# Editing a nanobody against an ABM domain-containing protein

The target was an ABM domain-containing protein from Actinomycetes.

Target sequence: MNSPQNPQNKAATTATAEASIQTEIIVAGRVFVPAEDVETFIAEAQSTYPIAAANPGNVLISFCVDDAATGTVTVLEQWTSQEALDRHLATPEVTALFTKWGPHMRNEVRKFDALNERDPRA

Starting nanobody, numbered sequentially along the chain: QLQLVETGGGLVKPGGSLRLSCVVSGFTVYNRAMAWVRQAPGKELEWVSSIKQKYGLIYYEDSVKGRFTISTDNAKNTLYLQMSSLKPEDTAVYYCARIVDGPVDDLSYYGHWGQGTQVTVSS

Predicted complex (target, then binder):
């Protein structure tokens, strides 16, 4: 019985895709903005949700106020590849958000490579 | 551990129907962009349909619109392609795949692929 895979279809696409898939990206942490600005910041940050939704590599994007009194916002994102995240960060909407708010925030958000997704109770 | 397994192919007469299934392990299909791609004998890979269920984004290649329906079942972590009004031109090996970046119809941005299931439409 012959191999079920067509070398013409598999070799180039599979090699590239396997490298990309095995390195999903989690972006997680907190940003801190002046407390008087937190409502404006969160509204503007959440306005990027449609941009992320349209990106095939977006798995998750969530910005939530953790503590309004301290201007604390929790950030959680997940992307299927670094390339998908890079494309998101390069959009005019996300660029404008960071240009406006970057000088006014303390940023404790970090990026992590993620492997072996599984049920946390397993 | 990451695996995509297609089933449901077979021989069917023109005008018939088939439902293809792709059982996925290693990631959740609900929040990833997933696609069906086919390769007819002697032809290049051709994107057929894609879905990102979390956001209700569903797309079809023009020649299958109205005849094929892509869907997911989250409880079974399974992607489906319901094919109706099948034509001889639909004869191909059908693959499921995960899209990891880029436009849904540019296969260079596709990630892990299944091994495919043969669909043959003939009298």
């Amino acid at each position: 019985m012959n191999s079920p895979q067509n070398p013409q279809n598999k070799a180039a696409t599979t090699a590239t895709a396997e490298a990309s898939i095995q390195t999903e990206i989690i972006v997680a942490g907190r940003v801190f903005v002046p407390a008087e600005d937190v409502e404006t910041f969160i509204a503007e940050a959440q306005s990027t949700y449609p941009i992320a939704a349209a990106n095939p590599g977006n798995v998750l994007i969530s910005f939530c106020v953790d503590d309004a009194a301290t201007g604390t916002v929790t950030v959680l994102e997940q992307w299927t590849s670094q390339e998908a995240l890079d494309r998101h960060l390069a959009t005019p909407e996300v660029t404008a958000l960071f240009t406006k708010w970057g000088p006014h925030m303390r940023n404790e958000v970090r990026k992590f490579d993620a492997l072996n997704e599984r049920d946390p109770r397993a | 551990q990451l695996q995509l397994v297609e089933t449901g192919g077979g021989l069917v007469k023109p005008g018939g129907s088939l439902r293809l299934s792709c059982v996925v392990s290693g990631f959740t299909v609900y929040n990833r962009a997933m696609a069906w791609v086919r390769q007819a004998p002697g032809k290049e890979l051709e994107w057929v349909s894609s879905i990102k269920q979390k956001y209700g984004l569903i797309y079809y290649e023009d020649s299958v619109k109205g005849r094929f329906t892509i869907s997911t079942d989250n409880a079974k972590n399974t992607l489906y392609l319901q094919m109706s009004s099948l034509k001889p031109e639909d004869t191909a090996v059908y693959y499921c795949a995960r899209i990891v970046d880029g436009p849904v119809d540019d296969l260079s941005y596709y990630g892990h692929w299944g091994q495919g299931t043969q669909v043959t439409v003939s009298s």

All structures and outcomes here were computed from a structural model rather than measured, so they are plausible but unverified predictions.

Candidate 1. The predicted effect of K52R/Y55P on binding, judged against the starting design, was a large reduction. In CDR2, K52 had hydrogen-bonded to the backbone of target N55 and N58, while Y55 lay against target A53 and hydrogen-bonded to N58. The variant could not be placed reliably. Proline may have distorted the loop, or arginine may have fitted the lysine's site poorly, but the edits were not tested apart. The starting design remained the template, the best design so far and the basis for the next edit.

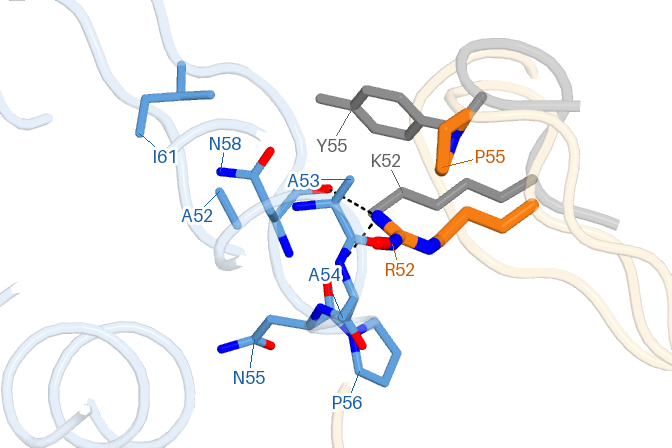
K52R/Y55P near target A53, N55 and N58, with old side chains in gray, new ones in orange and target residues in blue. Only one of the repeated predictions is pictured each time, with dashes for its possible hydrogen bonds; the description keeps to bonds found in a majority of the models.

Candidate 2. Grafting Y109L onto the template left its modelled grip on the target about the same. The CDR3 tyrosine had hydrogen-bonded to R87 on a target helix. Leucine, whose side chain cannot make that bond, found no lasting contact, and the pose shifted. The bond apparently contributed little, and the edit was not kept.

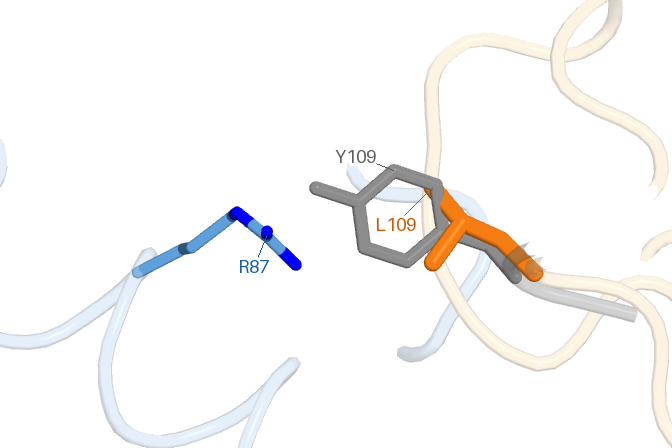
Y109L beside target R87.

Candidate 3. Engineered into the template, A33S was predicted to tighten binding. The CDR1 alanine had rested against P56 in a target loop. Serine kept that packing and added a hydrogen bond to the P56 backbone, while binder framework residue L2 gained contact with target Q22. The small hydroxyl probably satisfied an available carbonyl without crowding it. This design became the template.

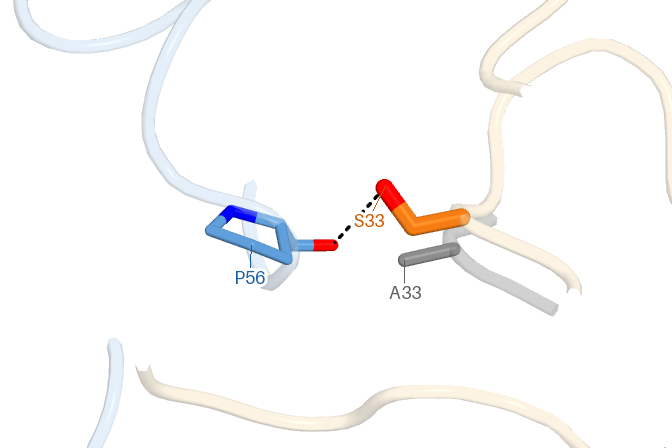
A33S beside target P56.

Candidate 4. Judged against the new template, the computed effect of R98A was weaker binding. R98 in CDR3 had formed a salt bridge with E24 on a target strand, and alanine had neither the reach nor the charge to replace it. The binder moved, losing hydrogen bonds from its T28 to target E117 and from its K54 to the target V59 backbone. Binder W113 gained packing against target Q8, but binder D101 came close to the like-charged target E83. Arginine was retained.

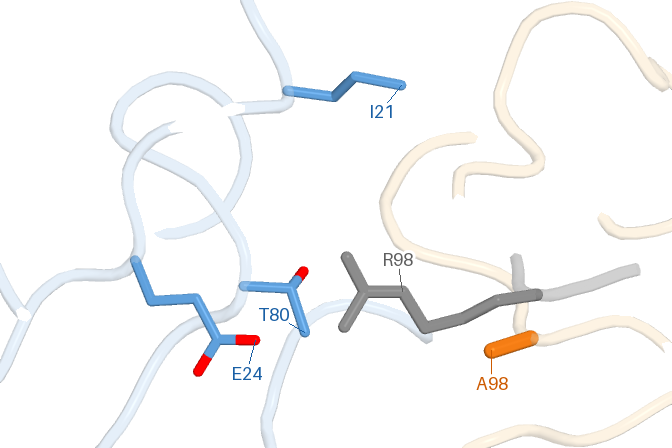
R98A with target I21, E24 and T80.

Candidate 5. Adding F27N/S33W to the template made little difference to its predicted grip. In CDR1, N27 hydrogen-bonded to target E117, which phenylalanine had only grazed, while W33 still packed against target P56 but gave up the backbone bond. In the shifted pose, binder N31 gained a hydrogen bond to the target V59 backbone. The binder lost its L2 contact with target Q22 and its T28 and K52 bonds to target E117 and N55, respectively. Gains and losses may have cancelled, and neither edit was kept.

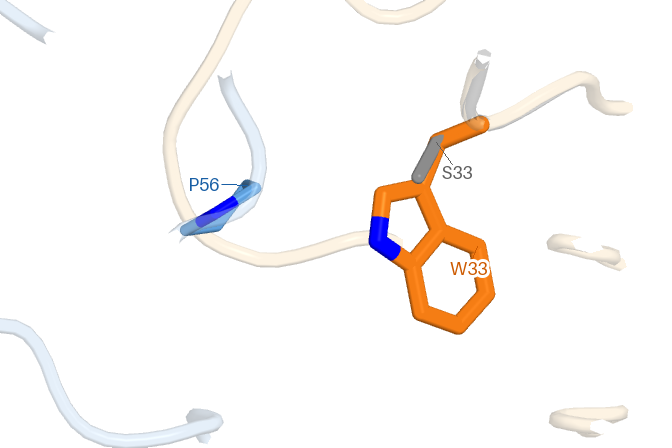
S33W beside target P56, with the old binder laid onto the new pose.

Candidate 6. Introduced again, now into the S33 template, Y109L roughly preserved predicted binding. Here the tyrosine only brushed target R87, so there was presumably little to lose. Leucine had no persistent partner, and binder L2 came away from target Q22. The template stood.

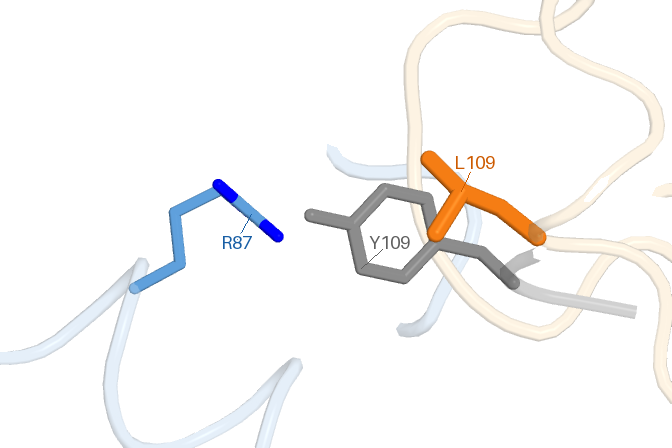
Y109L and the neighbouring target R87.

Candidate 7. The modelled effect of N31Y on binding, relative to the template, was a reduction. Both side chains at this CDR1 position packed against V59 on a target strand. With tyrosine, however, the pose changed and binder K54 lost its hydrogen bond to the V59 backbone. In this setting the larger ring seemed to displace the binder without earning a new contact, and the edit was set aside.

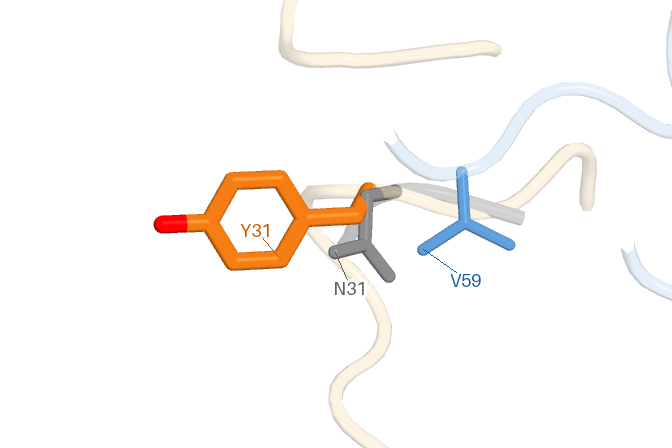
N31Y beside target V59.

Candidate 8. Grafting F27K onto the template left its expected grip essentially unchanged. Where phenylalanine had hardly reached target E117, lysine formed salt bridges with both E117 and E24 and packed against the latter. Meanwhile, binder T28 lost its hydrogen bond to E117, and binder K54 its bond to the target V59 backbone. Those losses may have offset the gain, particularly as binder R32 and R98 already served this acidic patch. The edit was not carried forward.

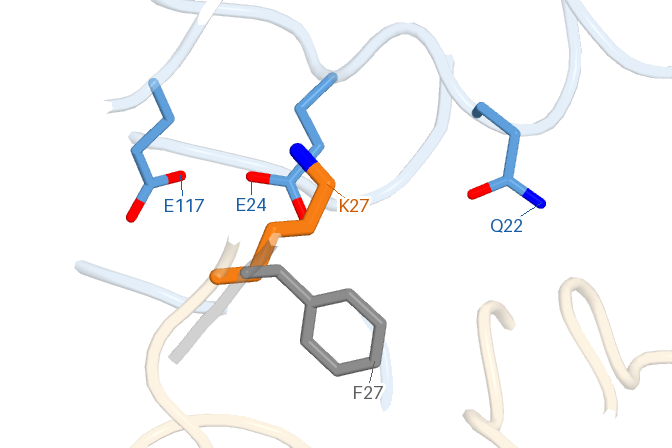
F27K with target Q22, E24 and E117.

Candidate 9. Built into the template, Y55W was predicted to loosen binding severely. The tyrosine had rested on A53 in a target helix, and the tryptophan variant gave no trustworthy pose from which to read contacts. The indole may simply have been too bulky for the site. The template was unchanged.

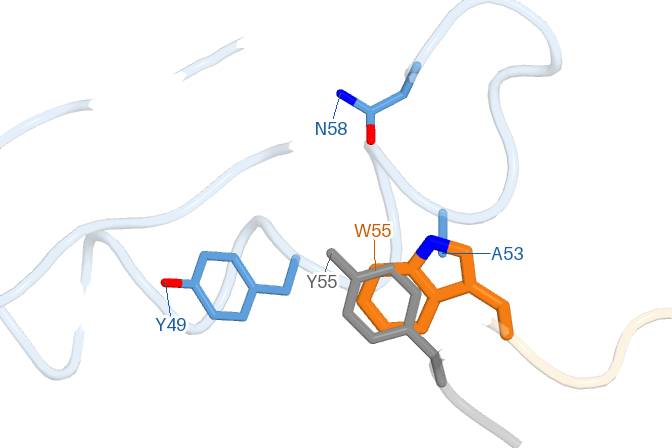
Y55W with target Y49, A53 and N58.

Candidate 10. The effect of R98S, judged against the template, was a drop in predicted binding. Like alanine, serine gave up the salt bridge to target E24 and found no stable substitute. The binder shifted, losing its L2 contact with target Q22, its T28 bond to target E117 and its S33 bond to target P56. A small polar group apparently could not stand in for a long cationic one, and R98 stayed.

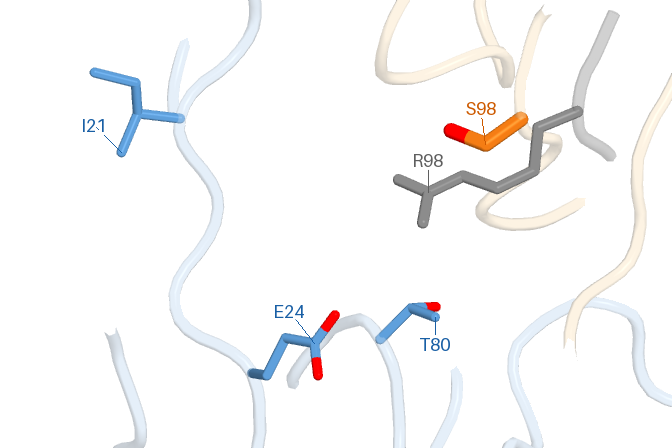
R98S with target I21, E24 and T80.

Candidate 11. Placing Y55E on the template improved its predicted grip. Glutamate packed against target A53 as tyrosine had, and binder L2 lost contact with target Q22, so the contacts did not explain the gain. Taken with the tryptophan result, it suggested that a flexible, polar side chain suited this spot better than a large ring. This design became the template.

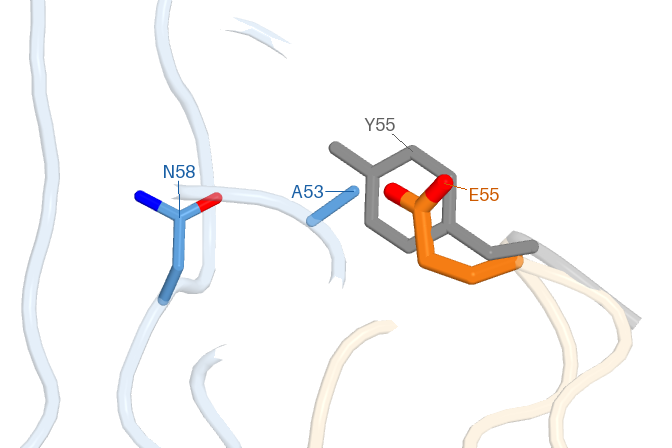
Y55E with target A53 and N58.

Candidate 12. Engineered into this template, the reversion S33A loosened modelled binding. Alanine still lay against target P56, but the backbone hydrogen bond disappeared and the pose moved. This mirrored candidate 3 and strengthened the case that the hydroxyl mattered. Serine was retained.

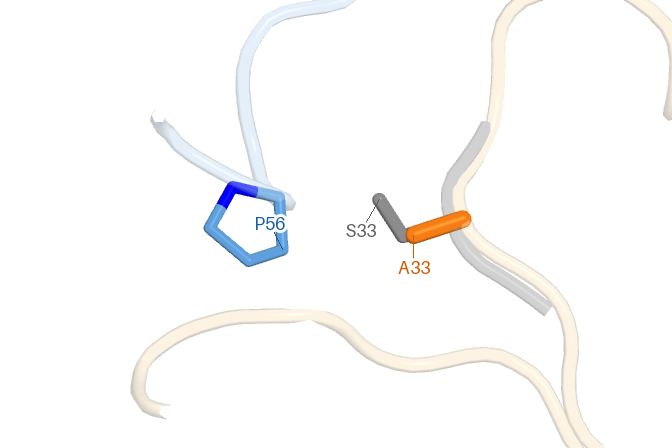
S33A beside target P56.

Candidate 13. Measured by prediction against the template, the effect of S33A/D105S was weaker binding. Position 33 again kept its packing but lost its bond to target P56, and as the binder shifted, its V104 also left P56. Neither aspartate nor serine at CDR3 position 105 engaged the target consistently. S33A alone had already been unfavorable, so it could account for the result. Neither edit was kept.

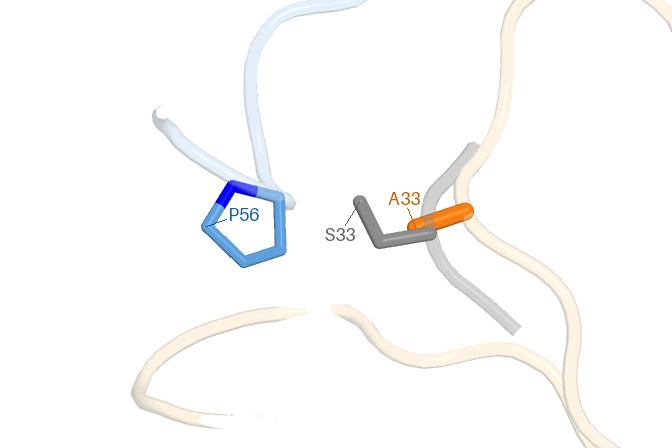
The S33A edit of this pair, beside target P56.

Candidate 14. Grafting G26D onto the template loosened its computed grip. Both residues at this CDR1 position only skimmed target E117, but the pose changed and binder V104 lost its packing against target P56. An added carboxylate near E117 may have been unwelcome, or the loop may have needed glycine's flexibility. G26 stayed.

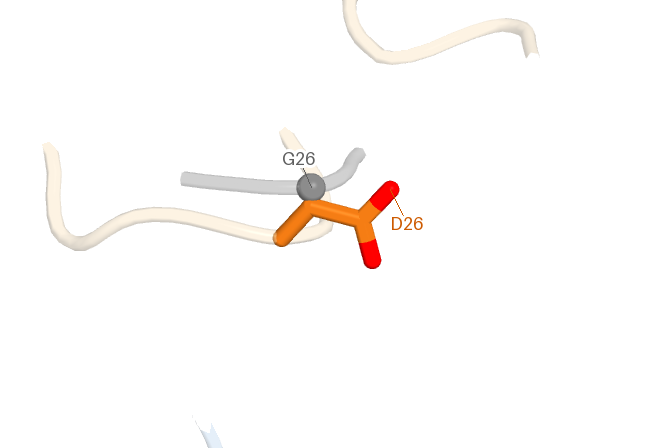
G26D, with no target residue close enough to be drawn.

Candidate 15. Introduced into the template, S33A/I99N was predicted to weaken binding greatly. Binder S33 and CDR3 residue I99 had both packed against target P56, with serine also bonding to its backbone. The variant had no convincing placement. Since the loss exceeded that from S33A alone, putting an amide in place of the hydrophobic isoleucine probably added to the damage, although I99N was never tested singly. Both edits were dropped.

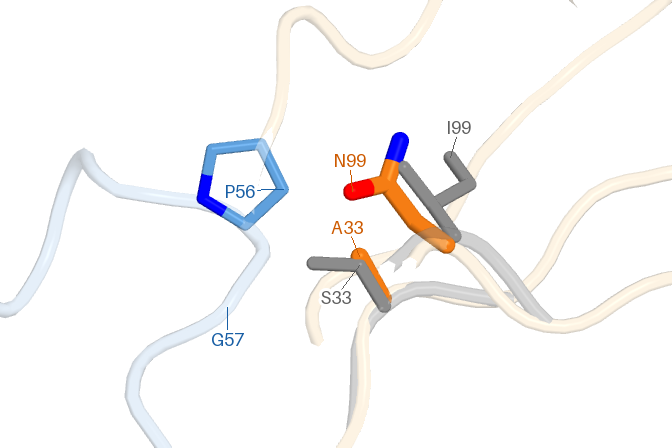
S33A/I99N near target P56 and G57, with the variant laid onto the earlier design's pose.

Candidate 16. The predicted effect of N31Y/D101G on binding, judged against the template, was an improvement. In CDR3, D101 had packed against target E83 and A84 and formed a salt bridge with R87, whereas glycine made only glancing contacts. In the shifted pose, the backbone of binder G102 hydrogen-bonded to target E83, binder V100 gained packing against target S81, and binder L2 returned to target Q22. Y31 kept the contact with target V59, and binder K54 again lost its bond there. Removing a carboxylate beside E83 may have let CDR3 settle more comfortably. N31Y alone had been unfavorable on an earlier template, but D101G was never isolated, so the gain belonged to the pair. Both edits were kept.

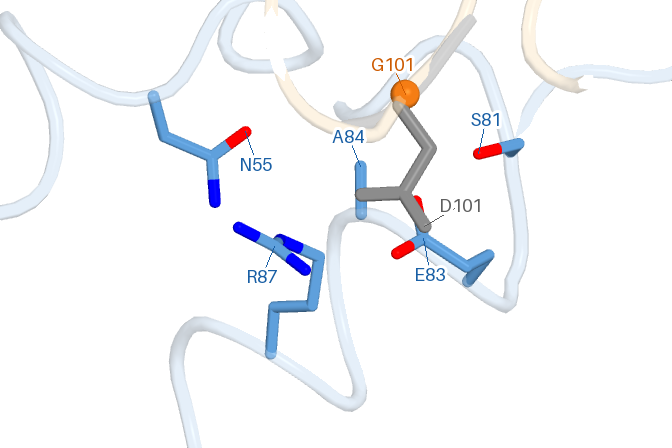
D101G with target S81, E83, A84 and R87.

The best design overall was candidate 16, carrying N31Y/A33S/Y55E/D101G. It was predicted to bind far better than the starting nanobody, with moderate confidence in its modelled interface.

Final sequence: QLQLVETGGGLVKPGGSLRLSCVVSGFTVYYRSMAWVRQAPGKELEWVSSIKQKEGLIYYEDSVKGRFTISTDNAKNTLYLQMSSLKPEDTAVYYCARIVGGPVDDLSYYGHWGQGTQVTVSS

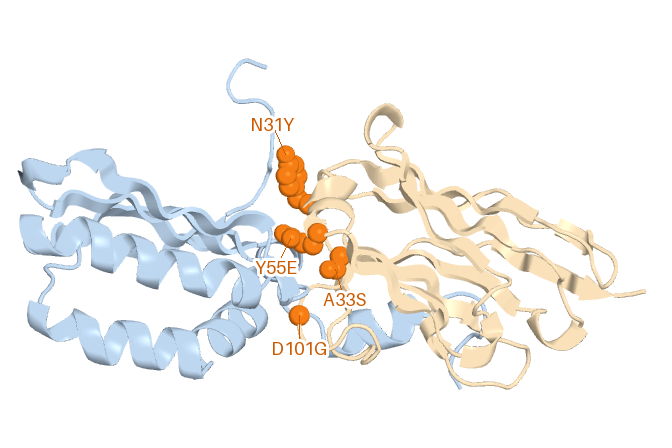
The whole final complex, with the target in pale blue, the binder in pale orange and side chains that differ from the start as orange spheres.

The predictions favored a binder that both packed against the target loop around P56 and hydrogen-bonded to its backbone. Serine at binder position 33 did both, supported by hydrophobic V104 and by K52, which bonded to the backbone of target A53, N55 and N58. The acidic target residues E24 and E117 were met by long, positive side chains at binder positions 32 and 98, although a further lysine at 27 brought no net benefit. Along target T80 to E83, the preferred arrangement used backbone hydrogen bonds from binder V100 and G102, with glycine at 101 accompanied by tyrosine at 31 against target V59. Glutamate was the best residue tried at binder position 55, facing target A53.

The predictions argued against shortening binder R98, returning S33 to alanine, or introducing tryptophan at 55, aspartate at 26 or N31Y by itself. K52R/Y55P and S33A/I99N were strongly disfavored as pairs, which made lysine at 52 and a hydrophobic residue at 99 the cautious choices.